Design review of a minibinder against an ACT domain-containing protein

A glycine, with no side chain to cover it, lies in the strand that this target offers to a binder. The target is an ACT domain-containing protein from unclassified Acidobacteriota, and the starting design is a 65-residue minibinder that meets this glycine with both a strand and a helix. The structures and effects described here are all model predictions, and none has been tested by experiment.

Target sequence: MPVVPQLVVTAANRPGTLARVCETLAAGRVNITGLDCSGPQRQIRLLVNNTGRAERLLRKAGVRARVEEVLAVTLPDRPGSLARVARKLARAGININYGYATVPRGSRRATIVLGVGSPRRAARRAR

Starting binder sequence: SSSDVYYVIGFDKETKYFYLQDDDENVYFSPKEEEVKKFLKENFGENFEIFLKIAEEFFEIFLKN

Structure prediction before any mutation:
């Protein structure tokens, strides 16, 4: 299970921040492949096809963002893929602090993200 | 592409929330598996199988850690 970069936008409680982020990235030809803005932490979590470019575009637009490492998978092209990863992390004693799935309407596929302790160790143990 | 319509299902261990969302609506739960399953069946019928799989995996993670 790969370690991937995730952008975290810490929006200052302003309406339209998600739209501004999406418009900024679209204008810069960066695609969003995972999105969570629904969690209780009031932040926007993004997976994109070009993290470095996205980070620069958001900075130019005055949007504060940080990068953190997460585990990401696509489900389900095979049954039980997430269960297998979760069991491997549990056996390794690696905490899973949060998770989210982004599912396009009508899709049978999801982008799954796990926020974990020790992401690089987690990726090795999740093989 | 710009904002496509997405569903999000997630959990946060620090705040003890399990959450579901479509478009502009958030639904927050404590981790009562039967309540989440009922909500999924009632609101995500065409996507129920994928959401149920994800929710069951997330409940395992959320409740056992």
């Amino acid at each position: 299970m790969p370690v991937v970069p995730q952008l975290v936008v810490t929006a200052a409680n302003r309406p339209g921040t998600l739209a501004r982020v999406c418009e900024t990235l679209a204008a810069g030809r960066v695609n969003i492949t995972g999105l969570d803005c629904s969690g209780p932490q009031r932040q926007i979590r993004l997976l994109v096809n070009n993290t470095g470019r996205a980070e620069r575009l958001l900075r130019k637009a005055g949007v504060r963002a940080r990068v953190e490492e997460v585990l990401a998978v696509t489900l389900p092209d095979r049954p039980g893929s997430l269960a297998r990863v979760a069991r491997k992390l549990a056996r390794a004693g690696i905490n899973i602090n949060y998770g989210y799935a982004t599912v396009p309407r009508g899709s049978r596929r999801a982008t799954i993200v796990l926020g974990v302790g020790s992401p690089r160790r987690a990726a090795r143990r999740a093989r | 592409s710009s904002s496509d319509v997405y569903y999000v299902i997630g959990f946060d261990k620090e705040t003890k929330y399990f959450y579901l969302q479509d478009d502009d609506e958030n639904v927050y739960f404590s981790p009562k598996e039967e309540e989440v399953k009922k909500f999924l069946k009632e609101n995500f019928g065409e996507n129920f199988e994928i959401f149920l799989k994800i929710a069951e995996e997330f409940f395992e993670i959320f409740l056992k850690n």

The glycine is target Gly99. The binder's first strand and its flanking loops pair, backbone to backbone, with target Asn97, Gly99, Ala101, Val103 and Arg105. Its second helix lies across that strand and reaches the target helix around Leu82, while its second and third strands face target Asp36 through Pro40. Each mutant is compared with its parent, the best design at that point.

What p.Phe11Met produces, where the target is concerned, is essentially unaltered predicted binding. Binder position 11, in the first strand, holds target Gly99 through a backbone hydrogen bond, which methionine makes just as phenylalanine does. That probably explains the tolerance. The starting design remains the parent.

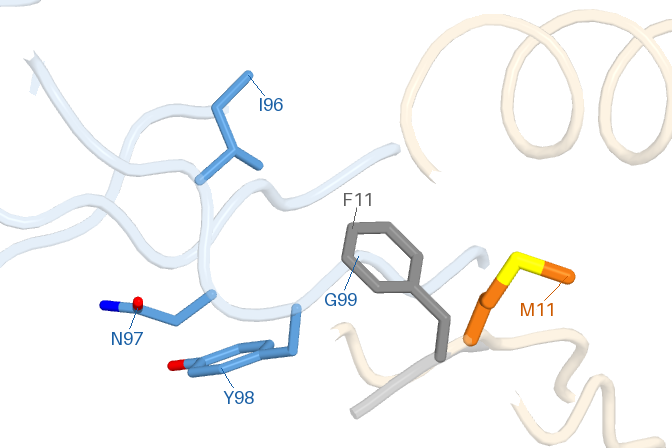
The p.Phe11Met edit beside target Ile96 through Gly99, with the old side chain in gray, the new one in orange and the target's residues in blue. Here and below, any dashes link polar atoms that lie close in one sampled model; the text counts only contacts that most of the models share.

For the p.Thr15Val mutant, we'd expect binding to be on par with the parent's. Binder Thr15 sits in a loop against target Pro40. Valine has nearly the same shape and keeps that contact, so the hydroxyl seems dispensable in this parent. The edit is not kept.

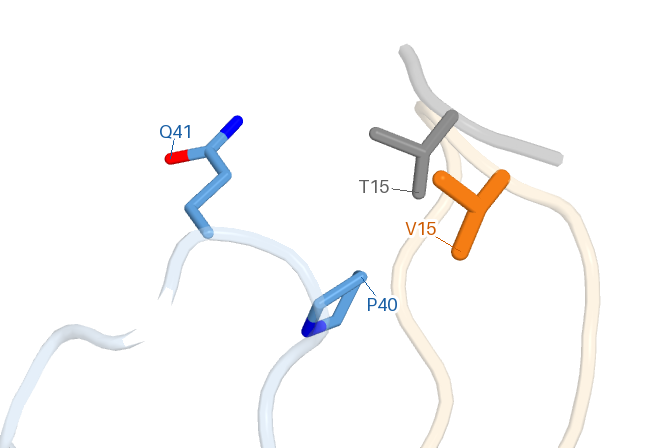
The p.Thr15Val edit with target Pro40 and Gln41.

Model output for p.Asn47Tyr: greatly improved binding to the target. Binder Asn47, in the second helix, has no lasting contact with the target. Tyrosine rests against target Val103 and Ser107 and hydrogen bonds to the backbone of Gly106 and Ser107. The likely benefit is that a larger residue with both a flat face and a polar group can engage a loop that asparagine leaves unused. Contacts also change elsewhere, with binder Asp12 now bonding to target Gln41 and binder Glu60 touching target Ala83. This mutant becomes the parent.

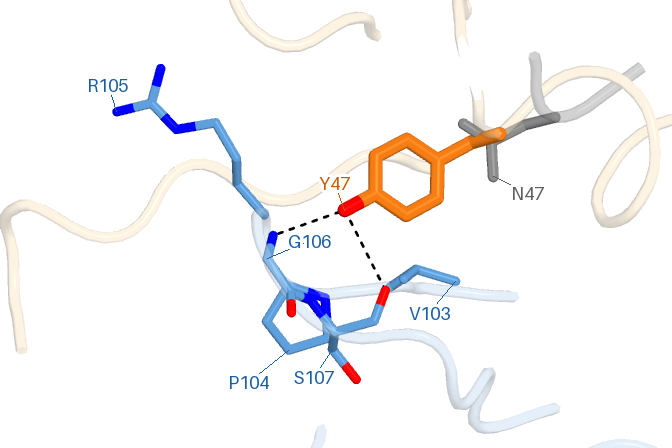
The p.Asn47Tyr edit with target Val103 through Ser107.

What p.Asp12Thr produces in the model is much weaker binding. Binder Asp12, in the first strand, hydrogen bonds to target Gln41, whereas threonine only grazes target Pro40, Asn97 and Tyr98. The second helix also loses contacts with target Ser81 and Ala83. With target Arg45 nearby, removing the negative charge may be part of the cost. The parent keeps Asp12.

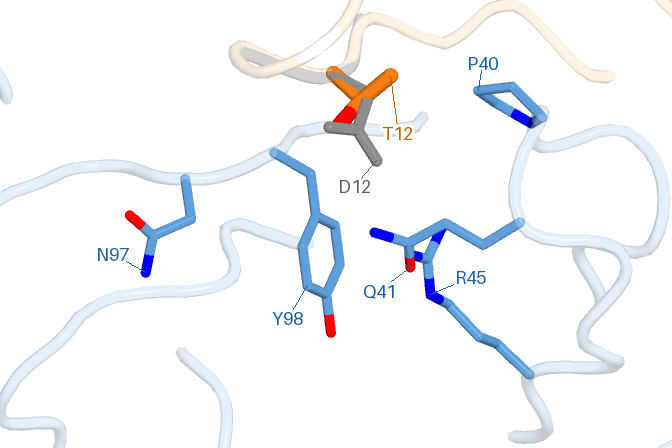
The p.Asp12Thr edit with target Pro40, Gln41, Arg45, Asn97 and Tyr98.

For the p.Tyr47His mutant, we'd expect binding to be about as strong as the parent's. Histidine preserves the packing against target Val103 and Ser107 and the hydrogen bonds to the loop backbone, suggesting that either polar ring suits this spot. The bond from binder Asp12 to target Gln41 disappears at no evident cost, so its loss alone is unlikely to explain the threonine result. Tyr47 stays.

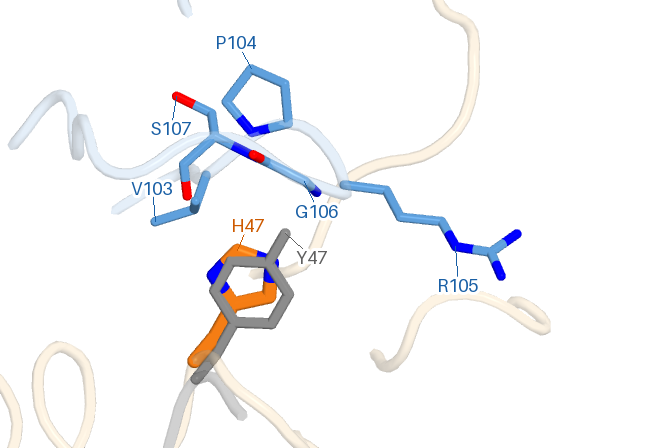
The p.Tyr47His edit with target Val103 through Ser107.

Model output for p.Phe51Leu: severely impaired binding to the target. From the second helix, binder Phe51 covers target Ala101 and Val103, but leucine reaches only Val103. Binder Tyr7 and Tyr47 also lose hydrogen bonds to target Thr102 and Ser107, respectively, and new packing elsewhere does not compensate. The broad ring may be what seats the helix on the target strand. The edit is dropped.

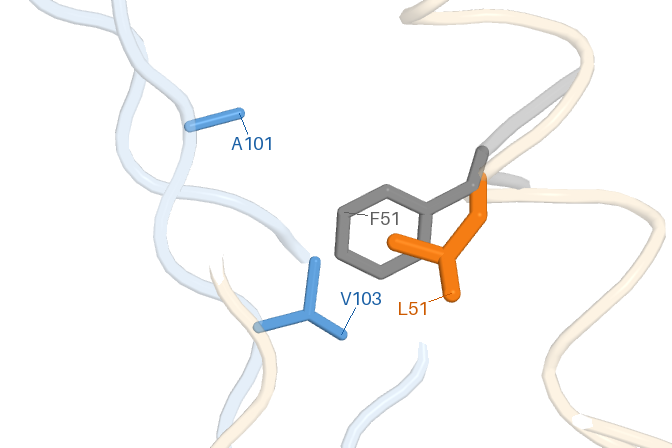
The p.Phe51Leu edit with target Ala101 and Val103.

What p.Tyr19Lys/p.Phe58Thr produces is far weaker predicted binding. In the parent, binder Tyr19 on the second strand hydrogen bonds to target Asp36 and Arg45 and lies along Ser38 through Pro40. Binder Phe58, on the second helix, covers target Gly99, Tyr100 and Ile112. The mutant cannot be placed reliably on the target, so there are no new contacts to interpret. Two aromatic surfaces vanish together, and this mutant cannot apportion the blame. Neither edit is kept.

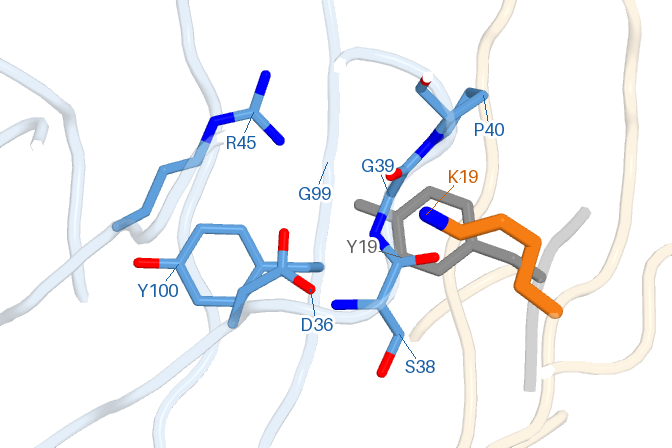
The p.Tyr19Lys edit, with the mutant laid onto the parent's pose, near target Asp36, Ser38 through Pro40 and Arg45.

For the p.Phe58Asn mutant, we'd expect binding to be much weaker than the parent's. Asparagine gives up the contacts with target Gly99, Tyr100 and Ile112, merely brushing Ile96, and the binder shifts on the target. A glycine in a strand leaves a shallow hollow that an aromatic ring can fill, and a small polar amide is probably a poor substitute. The parent is unchanged.

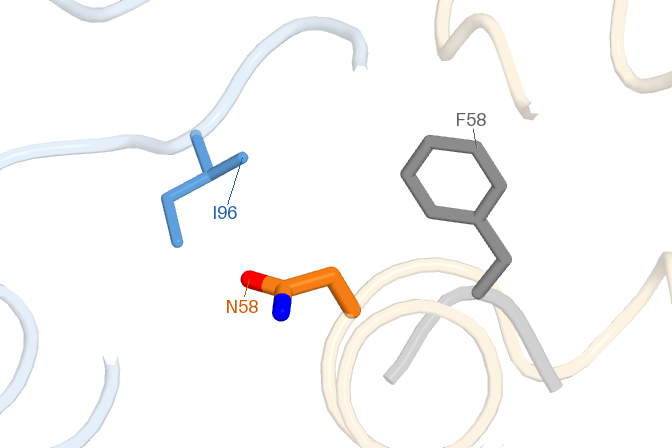
The p.Phe58Asn edit near target Ile96, with the parent binder laid onto the new pose.

Model output for p.Ile9Lys/p.Glu57Asn: greatly impaired binding to the target. Binder Ile9 pairs with the backbone of target Ala101. Binder Glu57, in the second helix, hydrogen bonds to the backbone of target Gly80 through Ala83, at the start of a helix, where exposed amides generally welcome a carboxylate. No dependable arrangement emerges for the mutant. Either a charge in the paired strand or a shorter, neutral helix cap could be responsible, and both edits are discarded.

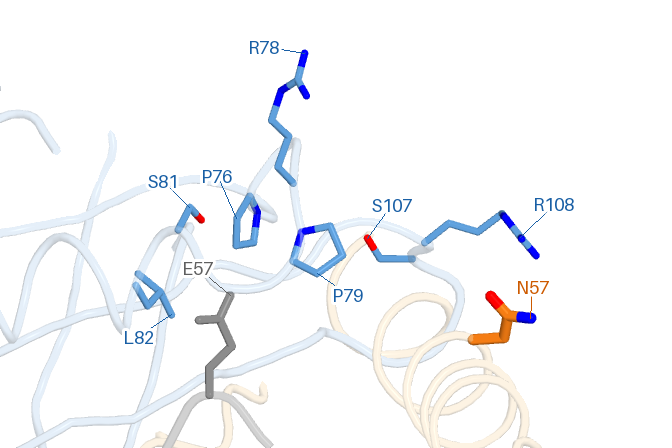
The p.Glu57Asn edit, with the mutant laid onto the parent's pose, near target Pro76, Arg78, Pro79, Ser81 and Leu82.

What p.Asp23Glu produces is little or no change in computed binding. Binder position 23 lies in a loop against target Arg105, and both acids make that contact. The charge is conserved, and the loop presumably has room for the extra length. Asp23 is retained.

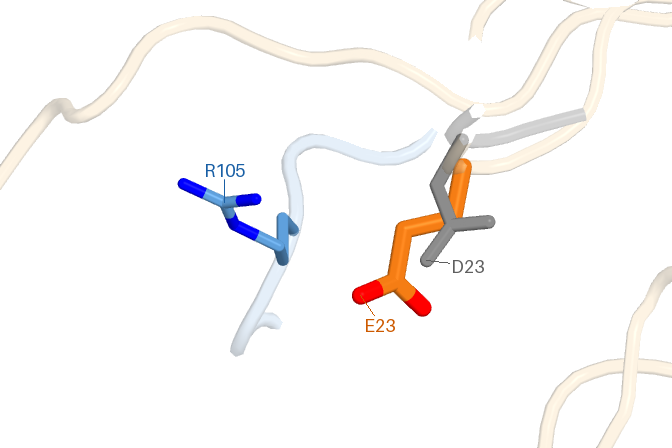
The p.Asp23Glu edit with target Arg105.

For the p.Phe58Val mutant, we'd expect binding to be far weaker than the parent's. With the ring over target Gly99, Tyr100 and Ile112 gone, the model finds no convincing placement for the binder. Valine is nonpolar, so hydrophobicity alone appears insufficient. Together with the asparagine result, this points to a need for size and a flat face. Phe58 stays.

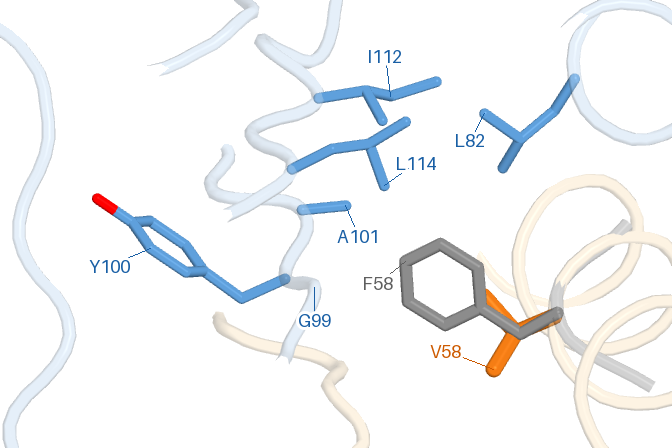
The p.Phe58Val edit with target Leu82, Gly99 through Ala101, Ile112 and Leu114.

Model output for p.Tyr6Phe: improved binding to the target. Binder Tyr6, in the first strand, touches target Leu35 and Pro104. Phenylalanine nestles more broadly against target Ile32 through Leu35 and Thr102 through Pro104, and binder Asp4 now reaches target Cys22. Without a hydroxyl to accommodate, the ring can plausibly settle further into this largely nonpolar patch. The mutant, carrying Phe6 and Tyr47, becomes the parent.

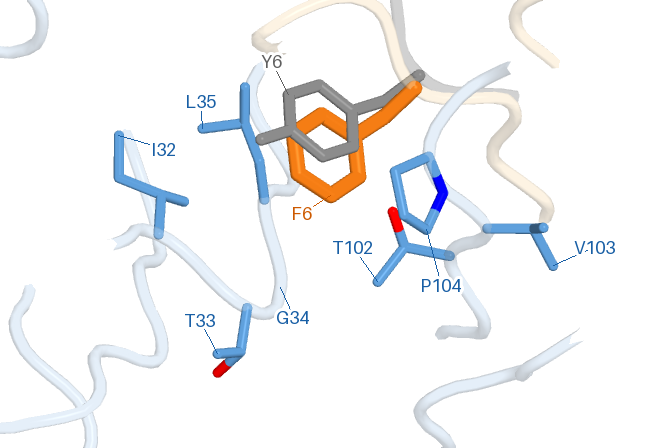
The p.Tyr6Phe edit with target Ile32 through Leu35 and Thr102 through Pro104.

What p.Tyr7His produces, in the prediction, is weaker binding. Binder position 7 keeps its strand pairing with target Val103 but loses a backbone hydrogen bond to Thr102, and binder Val5 no longer leans on target Arg105. The larger ring may help position this end of the strand, although the contacts do not show how. The edit is not carried forward.

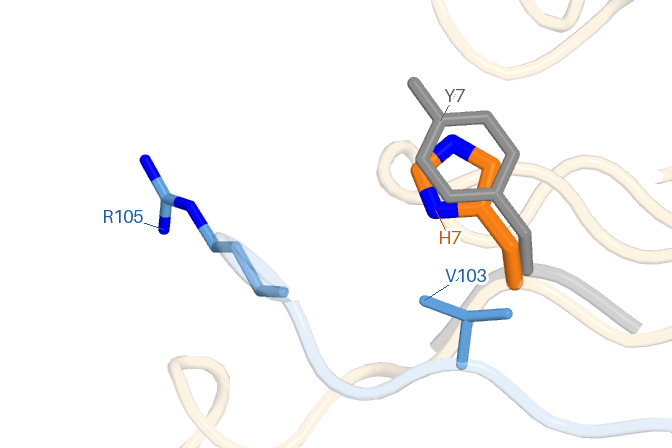
The p.Tyr7His edit with target Val103 and Arg105.

For the p.Ile54Val/p.Ile61Met mutant, we'd expect binding to be weaker than the parent's. Both positions are on the second helix. Binder Val54 keeps the isoleucine's contacts with target Ala101 and Ile112 and adds Leu75. Binder Met61 keeps target Leu82 and Ala86, loses Ala83 and reaches Ile96 and Leu114. Binder Tyr7 loses its bond to target Thor102, but the contacts offer no clear explanation, and the two edits cannot be separated. Both isoleucines stay.

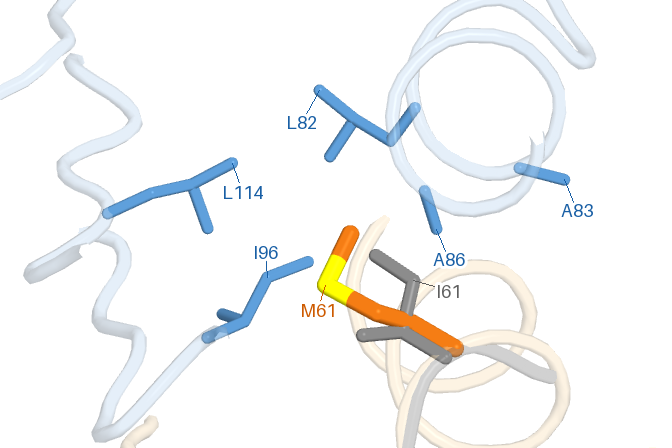
The p.Ile61Met edit with target Leu82, Ala83, Ala86, Ile96 and Leu114.

Model output for p.Tyr19Lys/p.Val27Thr: severely impaired binding to the target. Binder Lys19 forms a salt bridge with target Asp36 and still touches Ser38, but lacks the tyrosine's bond to Arg45 and its packing against Gly39 and Pro40. On the third strand, binder Thr27 lets go of target Ser38, which valine touches. The salt bridge evidently does not offset the losses, perhaps because lysine also brings positive charge near target Arg45. Either edit may contribute, and neither is kept.

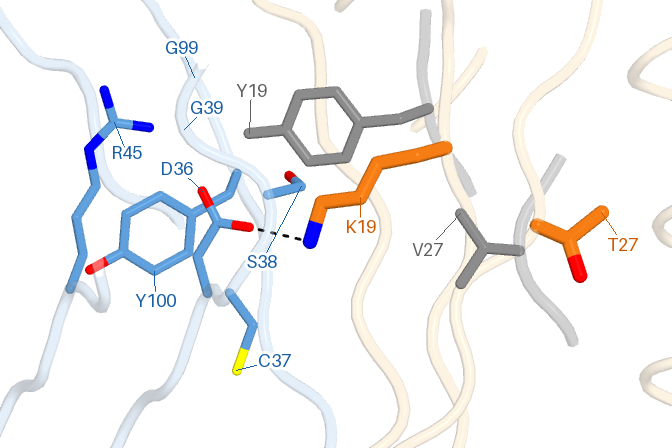
The p.Tyr19Lys/p.Val27Thr edits with target Asp36 through Gly39 and Arg45.

What p.Asp12Asn produces is weaker modelled binding. In this parent, binder Asp12 has a salt bridge to target Arg45 as well as the hydrogen bond to Gln41. Asparagine makes neither and only skims target Pro40, Arg45, Asn97 and Tyr98. Since it is close to aspartate in shape, and neutral threonine also fares poorly, charge is the likeliest requirement. Asp12 is again retained.

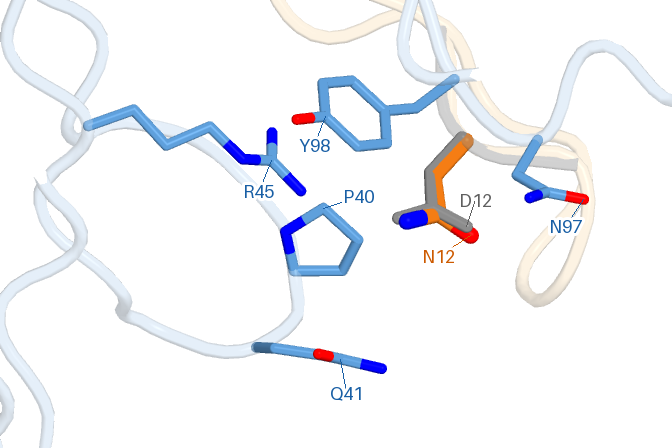
The p.Asp12Asn edit with target Pro40, Gln41, Arg45, Asn97 and Tyr98.

For the p.Tyr17Gln/p.Tyr19Met mutant, we'd expect binding to be stronger than the parent's. On the second strand, binder Tyr17 has no persistent target contact, and glutamine comes just within reach of target Ser38. Binder Met19 gives up the hydrogen bonds to target Asp36 and Arg45 and lies against Cys37 and Ser38. Binder Val8 gains packing with target Leu35, and binder Asp12 with Ser38 and Gly39, although binder Phe6 and Tyr7 lose some contacts. Slimmer, flexible side chains may let the sheet fit this target loop more closely, but neither edit can be credited alone. Both are kept.

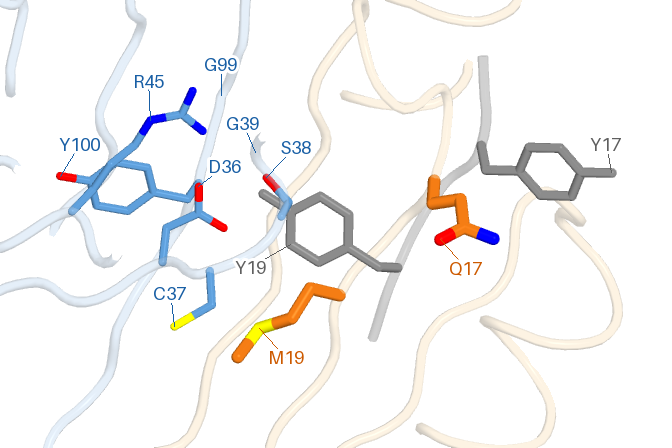
The p.Tyr17Gln/p.Tyr19Met edits with target Asp36 through Gly39 and Arg45.

The best design overall is p.Tyr6Phe/p.Tyr17Gln/p.Tyr19Met/p.Asn47Tyr. It is predicted to bind far better than the starting design, and its interface is modelled with confidence.

Final binder sequence: SSSDVFYVIGFDKETKQFMLQDDDENVYFSPKEEEVKKFLKENFGEYFEIFLKIAEEFFEIFLKN

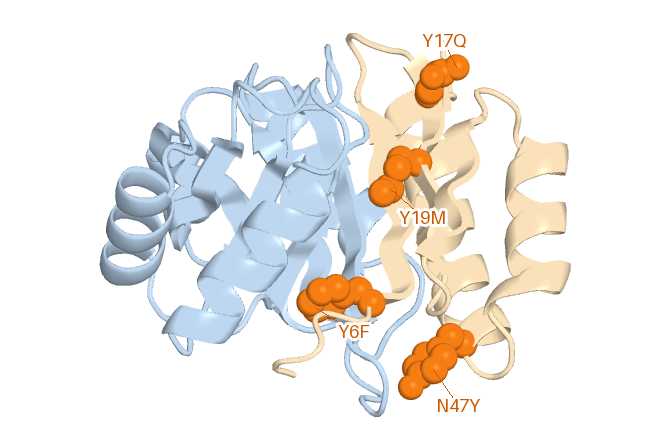
The whole final complex, with the target in pale blue, the binder in pale orange and the side chains that differ from the start as orange spheres.

The predictions favor a binder that pairs its backbone with target Asn97 through Arg105, using positions 5, 7, 9, 11 and 13, and covers that strand with large rings. Binder Phe58 belongs over target Gly99 and binder Phe51 against target Val103. A polar ring at binder position 47, tyrosine or histidine, engages the target loop at Gly106 and Ser107. Phenylalanine is preferred to tyrosine at binder position 6, tyrosine to histidine at 7, and aspartate to the neutral residues tried at 12, opposite target Arg45. Binder Gln17 and Met19 are favored as a pair. Binder Ile9, Ile54, Ile61 and the helix-capping Glu57 are worth preserving, though the evidence for them comes from double mutants, while positions 11, 15 and 23 tolerate the conservative edits tried.

The predictions argue against shrinking binder Phe51 or Phe58 and against neutralizing Asp12. They also counsel caution with lysine at binder position 9 or 19, which appears only in double mutants with much weaker predicted binding. An added salt bridge or a wider spread of contacts does not by itself signal a better design against this target.